# Designing a minibinder against YaaA

The chosen site on the bacterial peroxide stress protein YaaA posed a problem of mixed chemistry. Its helices, strands and loops set nonpolar side chains among acidic and basic ones, so a binder had to cover greasy surface while accommodating the charges beside it.

Target sequence: MKKLLILSCGRRKRPNKGIIRAIDRYDGGWHRVVRKRVFSDDRIDDVDVVILSGRYGLISADYLIPYYEEQEPHRRLREKREEIHRSLRKLIETENYGEIYLLMGSEFKGVVDGAIPKSVDVVFCNGGYGEKMSHFIEWLHR

Starting 73-residue binder: MKKRKLIVYIFDKDFEESYRKIQALLKNEEDVIILYGRKRKYITIPDADNLEKIEREIRKIFGDDDIEIKIID

The predicted pose of the binder on its target:
């Protein structure tokens, strides 16, 4: 059974030239954690990682993107909500994920509300940074 | 519901270059998601309206010995 990890984008980005993986381009706290805990750990191999991008919609963490600036990423995500819902429904129905982890601030959670079938176990921690970190790491190793 | 996916297995050692070509091919297709099969060295494209067209376009870029493409339910 596969797991799905959904991250949000953010304003902070690495300045690398050319196109690089979205997970490497976005440089928020959770992107750094996921790079270390998922992408740099060969033992973690049952998790697909996608990112809610205000510019690109729902994309794989490995999708290649250029540097760009965006001052209001949450607003851009709300504008793409219908597109993101279509993409997310297709993804979930095709891949049959048993669990979906939302690793994002509560302000971004609303972007996916209504797109995930009730039969899928949606996991989200309402705690502070430390609680969210511990909760995520425990989920990752289940 | 009818949900299909396209799986592209890439046998060439230059997987990242192959992925870059596929992404560039598909960047103008609406509602297409490309899932990178981390550590499994394959690409999954979940159900889009045009999987057969997408398969044909990918096959134009690669030789038969470099990839294997399946559409599965």
């Amino acid at each position: 059974m596969k797991k799905l990890l959904i991250l949000s984008c953010g304003r902070r980005k690495r300045p690398n030239k050319g196109i690089i993986r979205a997970i490497d381009r976005y440089d928020g706290g959770w992107h750094r954690v996921v790079r270390k805990r998922v992408f740099s750990d060969d033992r973690i191999d049952d998790v697909d990682v996608v990112i809610l991008s205000g510019r690109y919609g729902l994309i794989s963490a490995d999708y290649l993107i250029p540097y760009y600036e965006e001052q209001e990423p949450h607003r851009r995500l709300r504008e793409k909500r219908e597109e993101i819902h279509r993409s997310l429904r297709k993804l979930i129905e095709t891949e049959n994920y048993g669990e979906i982890y939302l690793l994002m601030g509560s302000e971004f959670k609303g972007v996916v509300d209504g797109a995930i079938p009730k039969s899928v176990d949606v996991v989200f921690c309402n705690g502070g940074y430390g609680e969210k970190m511990s909760h995520f790491i425990e989920w990752l190793h289940r | 519901m009818k949900k299909r996916k396209l799986i592209v297995y890439i046998f060439d050692k230059d997987f990242e270059e192959s992925y870059r070509k596929i992404q560039a091919l598909l960047k103008n297709e609406e509602d297409v998601i490309i899932l990178y099969g981390r550590k499994r060295k394959y690409i999954t494209i979940p159900d889009a309206d045009n999987l057969e067209k997408i398969e044909r376009e990918i096959r134009k870029i690669f030789g038969d010995d470099d990839i294997e493409i399946k559409i599965i339910d």

All structures and binding outcomes here were computed, and none was measured. Each mutant was made from, and compared with, the best design up to that point, called the working design. Mutated positions always belong to the binder.

## Leucine in place of Gln23, valine in place of Leu35

This pair was predicted to impair binding severely. Gln23, in the first helix, had lain against the target's Tyr63 and Leu64, hydrogen-bonding to the Leu64 backbone. Leu35, in the second strand, had covered the target's Leu91 and Glu95. Leucine cannot form that side-chain bond and valine has less reach, but no reliable complex emerged to show which mattered.

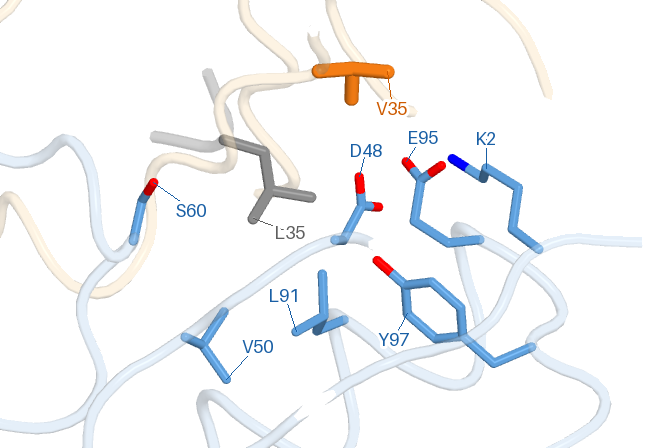
Valine (orange) in place of Leu35 (gray), overlaid on the earlier pose, with target residues including Leu91 and Glu95 in blue. These views use one predicted model apiece and draw its polar contacts as dashes; some don't hold up in repeat predictions, and the text doesn't count them.

## Aspartate in place of Glu17, alanine in place of Ser18, lysine in place of Glu30, proline in place of Asp47

Predicted affinity showed no real departure from the working design. Helix positions 17 and 18 made no lasting target contact in either form. In the loops, Lys30 grazed the target's Lys90, while Pro47 gave up a backbone hydrogen bond to the target's Thr94. None was kept.

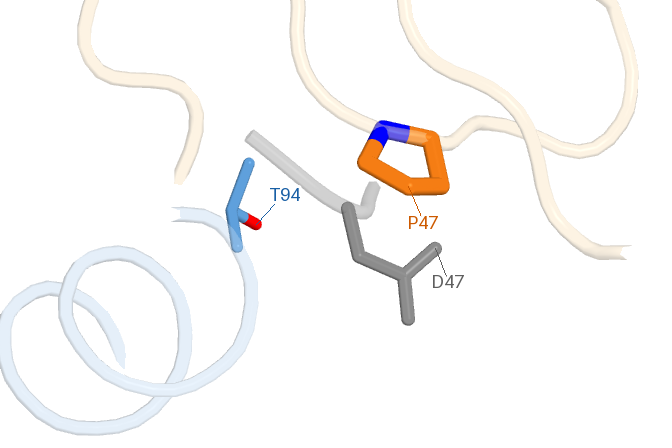
Proline in place of Asp47, with the target's Thr94.

## Proline in place of Lys5, valine in place of Ile33, glutamate in place of Pro46, serine in place of Ala48

These mutations were expected to weaken binding greatly, and the model could not place the mutant confidently. Lys5, in the first strand, had formed a salt bridge with the target's Glu95, while Ile33 and Pro46 had rested on the target's Ser87 and Thr94. Proline suits strands poorly and glutamate could repel Glu95, though neither was tested alone.

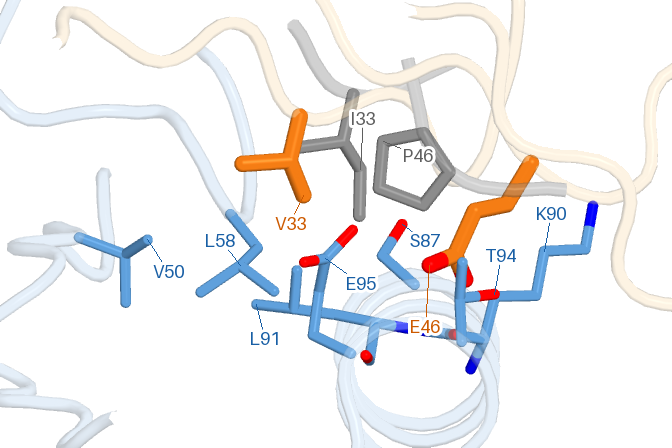
Glutamate in place of Pro46 and valine in place of Ile33, overlaid on the earlier pose near the target's Ser87, Leu91 and Thr94.

## Arginine in place of Lys5, histidine in place of Tyr36, tryptophan in place of Arg38, glutamate in place of Pro46

This set was likely a major setback. Tyr36 had leaned on the target's Asp62, and the loop residue Arg38 on the target's Val38 and Phe39. Tryptophan's bulk or the acid at position 46 may have interfered, but without a dependable pose the cause stayed open.

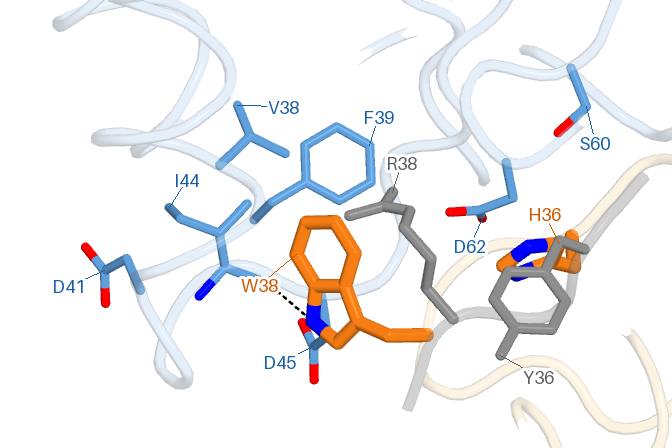
Tryptophan in place of Arg38 and histidine in place of Tyr36, with the target's Val38, Phe39 and Asp62.

## Tyrosine in place of Met1, asparagine in place of Leu35

The predicted call was sharply reduced binding, with no trustworthy pose. Met1 had touched the target's Glu93. Short, polar asparagine seemed a poor cover for the target's Leu91, although the tyrosine could also have contributed.

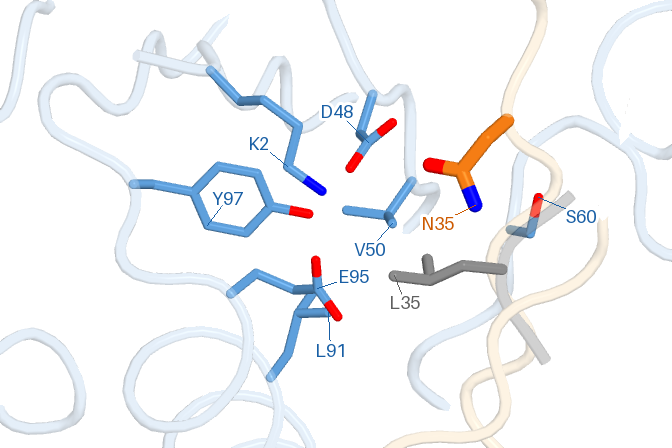
Asparagine in place of Leu35, overlaid on the earlier pose near the target's Leu91 and Glu95.

## Isoleucine in place of Pro46

Isoleucine was predicted to improve binding. Proline, in the third strand, had reached only the target's Thr94, whereas isoleucine also met Lys90 and Glu95 on the same target helix. Branched nonpolar side chains suit strands, and this one plausibly nestled against the carbon stems of those charged residues. It entered the working design.

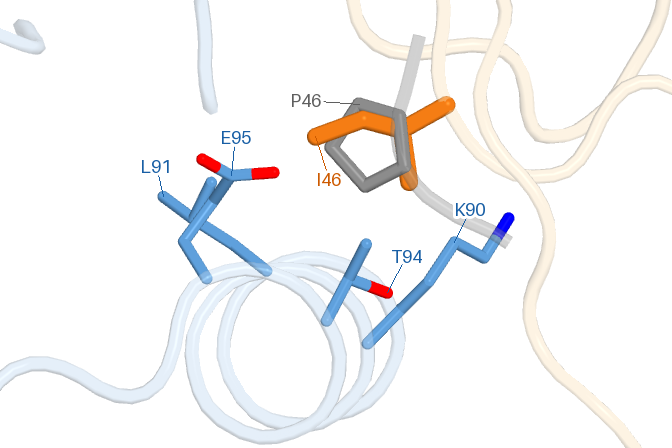
Isoleucine in place of Pro46, with the target's Lys90, Thr94 and Glu95.

## Alanine in place of Asp65

Computed affinity stayed level with the working design. Neither side chain at this loop position engaged the target, and the mutation was dropped.

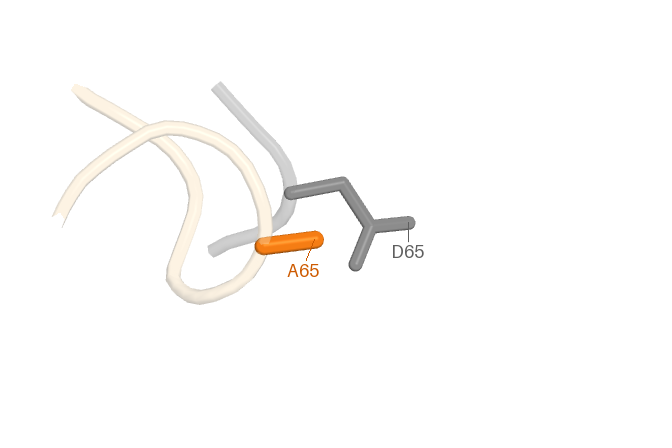
Alanine in place of Asp65, with no target residue near enough to draw.

## Tyrosine in place of Lys5, lysine in place of Tyr19, tyrosine in place of Arg20, valine in place of Gln23

This combination was expected to weaken binding drastically. It removed the charge paired with the target's Glu95 and replaced the helix face that had covered the target's Ile19 and Asp62 to Leu64. Disturbing both patches may explain why no convincing complex formed.

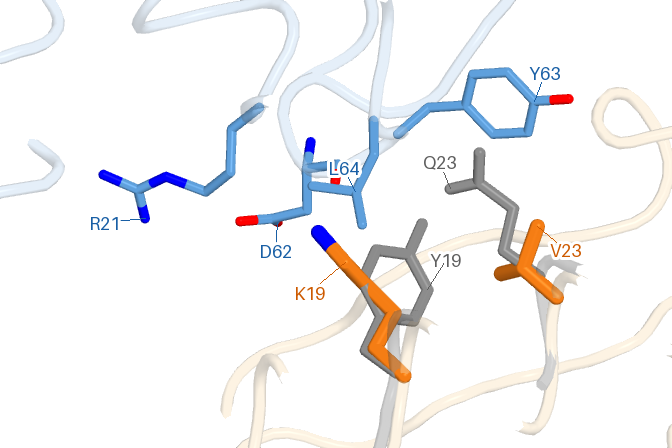
Lysine in place of Tyr19 and valine in place of Gln23, overlaid on the earlier pose beside the target's Asp62, Tyr63 and Leu64.

## Lysine in place of Glu16, tryptophan in place of Tyr19, glutamine in place of Arg20, asparagine in place of Gln23

These first-helix mutations were likely a large setback, and left the pose uncertain. Glu16 had made no stable contact, but the others had all touched the target's Leu64. Asparagine may have been too short to reach that residue's backbone, or tryptophan too large to fit.

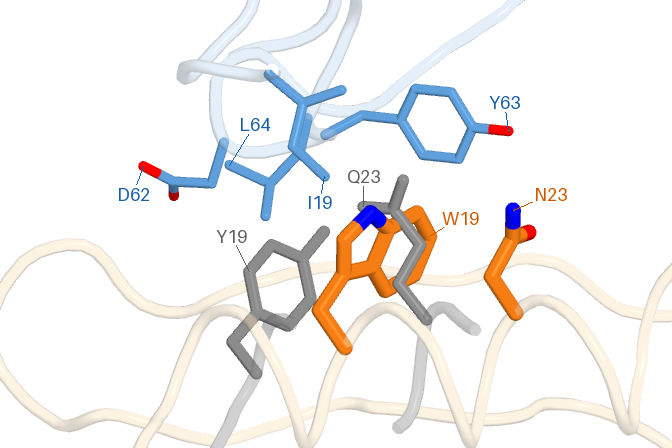
Tryptophan in place of Tyr19 and asparagine in place of Gln23, with the target's Asp62, Tyr63 and Leu64.

## Aspartate in place of Ala48

The prediction here was enhanced binding. Alanine had made no persistent contact from this loop, while aspartate formed a salt bridge with the target's Lys90. That complementary charge plausibly accounted for the gain, and it was carried forward.

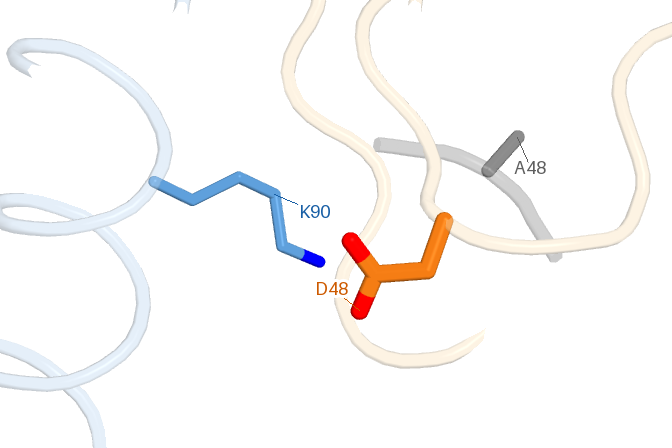
Aspartate in place of Ala48 beside the target's Lys90, with the old binder overlaid on the new pose.

## Glutamine in place of Ile33

Glutamine badly impaired predicted binding. Isoleucine, in the second strand, had packed against the target's Ser87, Lys90 and Leu91. Glutamine hydrogen-bonded to the Ser87 backbone but lost Leu91, and the binder's Asp31 lost its salt bridge to the target's Arg86. The new bond was apparently a poor trade for nonpolar packing.

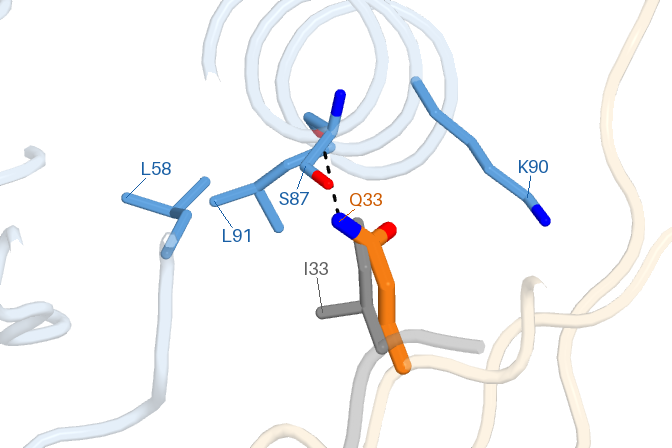
Glutamine in place of Ile33, with the target's Ser87, Lys90 and Leu91.

## Histidine in place of Lys3

Predicted affinity matched that of the working design. The loop lysine had lain on the target's Glu93 and Thr94, while histidine lay on Lys90 and Glu93 and hydrogen-bonded to the latter. The exchange seemed even and was not kept.

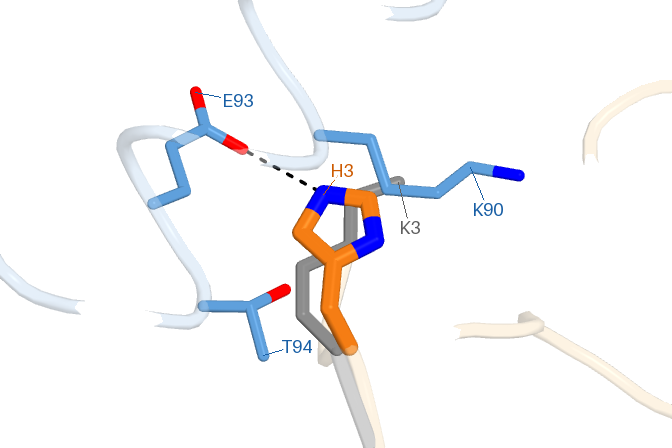
Histidine in place of Lys3, with the target's Lys90, Glu93 and Thr94.

## Tyrosine in place of Lys5, valine in place of Gln23, glutamine in place of Ile33, tyrosine in place of Ile34

This mutant was expected to bind far more weakly and had no credible pose. Ile34 had only brushed the target's Ser60 and Tyr63. Gln33 had already been costly alone, and losing the polar contacts of Lys5 and Gln23 may have added to that.

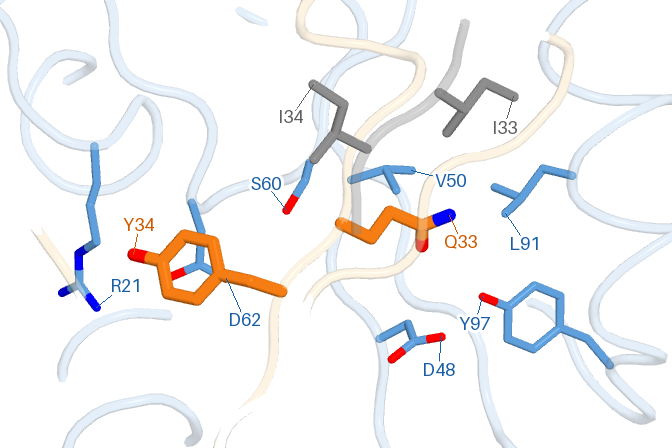
Glutamine in place of Ile33 and tyrosine in place of Ile34, overlaid on the earlier pose near the target's Ser60 and Leu91.

## Threonine in place of Ile33

Threonine was likely a setback. It kept only a faint touch on the target's Ser87 and lost Lys90 and Leu91. Though branched like isoleucine, it is smaller and polar, which again suggested a need for nonpolar bulk here.

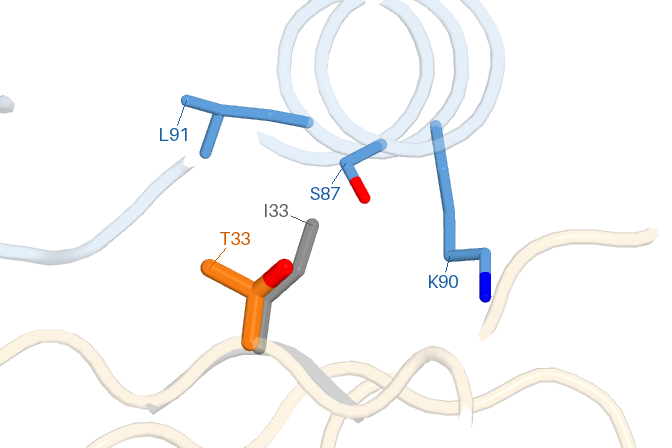
Threonine in place of Ile33, with the target's Ser87, Lys90 and Leu91.

## Lysine in place of Arg20, lysine in place of Leu35

The predicted call was essentially unchanged binding. Lys20 kept arginine's contact with the target's Leu64. Lys35 left the target's Leu91 and came near its like-charged Lys2, but formed salt bridges with its Asp48 and Glu95. Charge pairing may have offset the lost packing. Neither mutation was adopted.

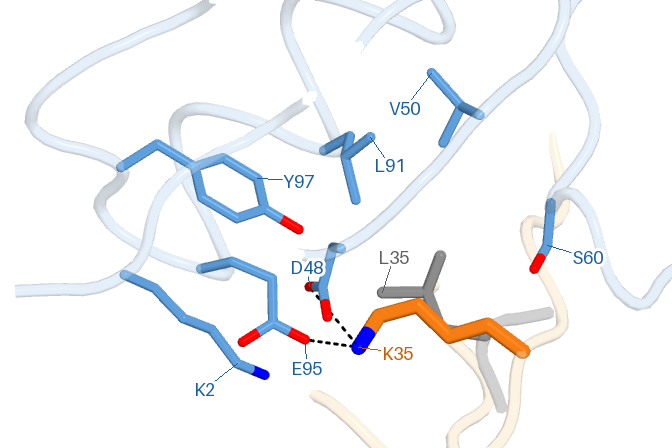
Lysine in place of Leu35, with the target's Lys2, Asp48, Leu91 and Glu95.

## Serine in place of Tyr19

Serine made no real difference to computed binding. Tyrosine had spanned the target's Asp62, Tyr63 and Leu64 and made backbone hydrogen bonds there, all of which serine lost. Small gains by the binder's Tyr36 and Arg38 may have compensated, but the contacts did not clearly explain this tolerance. Tyr19 stayed.

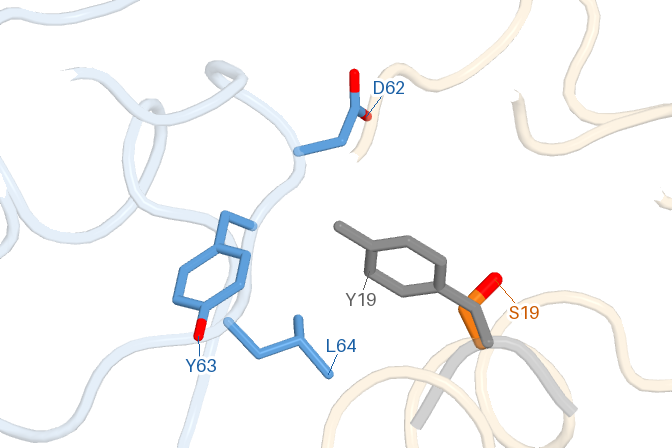
Serine in place of Tyr19, with the target's Asp62, Tyr63 and Leu64.

## Leucine in place of Tyr36, proline in place of Asp47

Modelled affinity improved over the working design, and both mutations were kept. Leucine, in the second strand, rested on the target's Asp62 as tyrosine had, and proline just reached the target's Lys90. The binder's Arg38 gained contact with the target's Asp45, while the binder's Asp48 lost its salt bridge. Proline may have stiffened its loop, but the contacts offered no clear explanation.

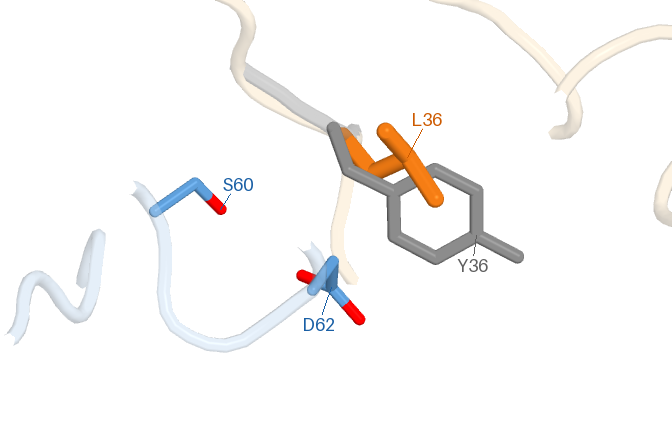
Leucine in place of Tyr36, with the target's Ser60 and Asp62.

## Tyrosine in place of Lys3, aspartate in place of Asn28, glycine in place of Asp31, lysine in place of Arg40

These loop mutations were expected to improve binding, and all were kept. Tyr3 traded a salt bridge with the target's Glu93 for packing on Lys90 and Glu93. Gly31 gave up the bridge to the target's Arg86 but retained a backbone hydrogen bond to Lys90, and the binder's Asp48 paired with Lys90 again. Positions 28 and 40 had no steady contacts. Closer packing around Lys90 may have helped, though no mutation could be credited alone.

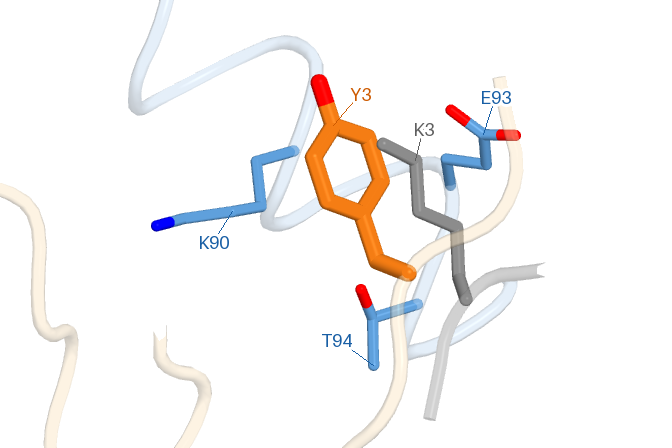
Tyrosine in place of Lys3, with the target's Lys90, Glu93 and Thr94.

## The final design

That mutant was the best overall, with a confidently modelled interface and far better predicted binding than the start. It carried Tyr3, Asp28, Gly31, Leu36, Lys40, Ile46, Pro47 and Asp48.

Final sequence: MKYRKLIVYIFDKDFEESYRKIQALLKDEEGVIILLGRKKKYITIIPDDNLEKIEREIRKIFGDDDIEIKIID

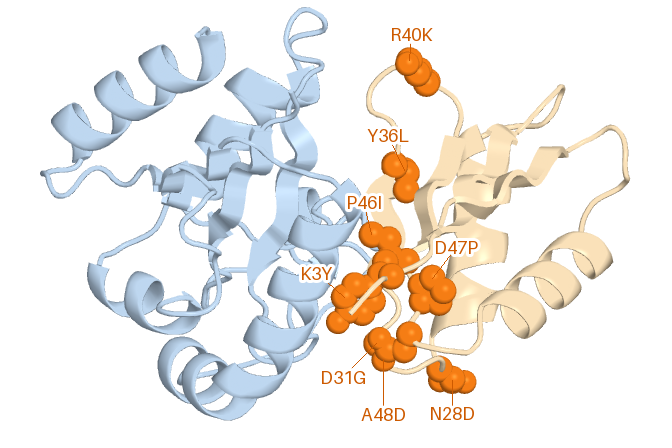
The final complex, with the target pale blue, the binder pale orange and side chains changed from the start as orange spheres.

## What YaaA wanted from a binder

The predictions favored nonpolar packing along the target helix from Ser87 to Glu95, edged with complementary charges. The clearest evidence was for isoleucine at binder positions 33 and 46 and aspartate at 48, facing the target's Lys90. Long side chains appeared to suit binder position 35, whether leucine against Leu91 or lysine reaching nearby acids. The binder's Tyr3, Leu36 and Pro47 were favored only in combinations.

The binder's Lys5 paired with the target's Glu95, Gln23 bonded to the target's Leu64 backbone, and Arg38 covered the target's Val38 and Phe39. Every mutant that replaced one of these fared much worse in prediction, though always with other mutations present. The binder's Tyr19 appeared dispensable despite its contacts.

The predictions argued most directly against polar residues at binder position 33. More tentatively, they disfavored short side chains at 35, glutamate at 46, and rebuilding the first helix's contact face all at once.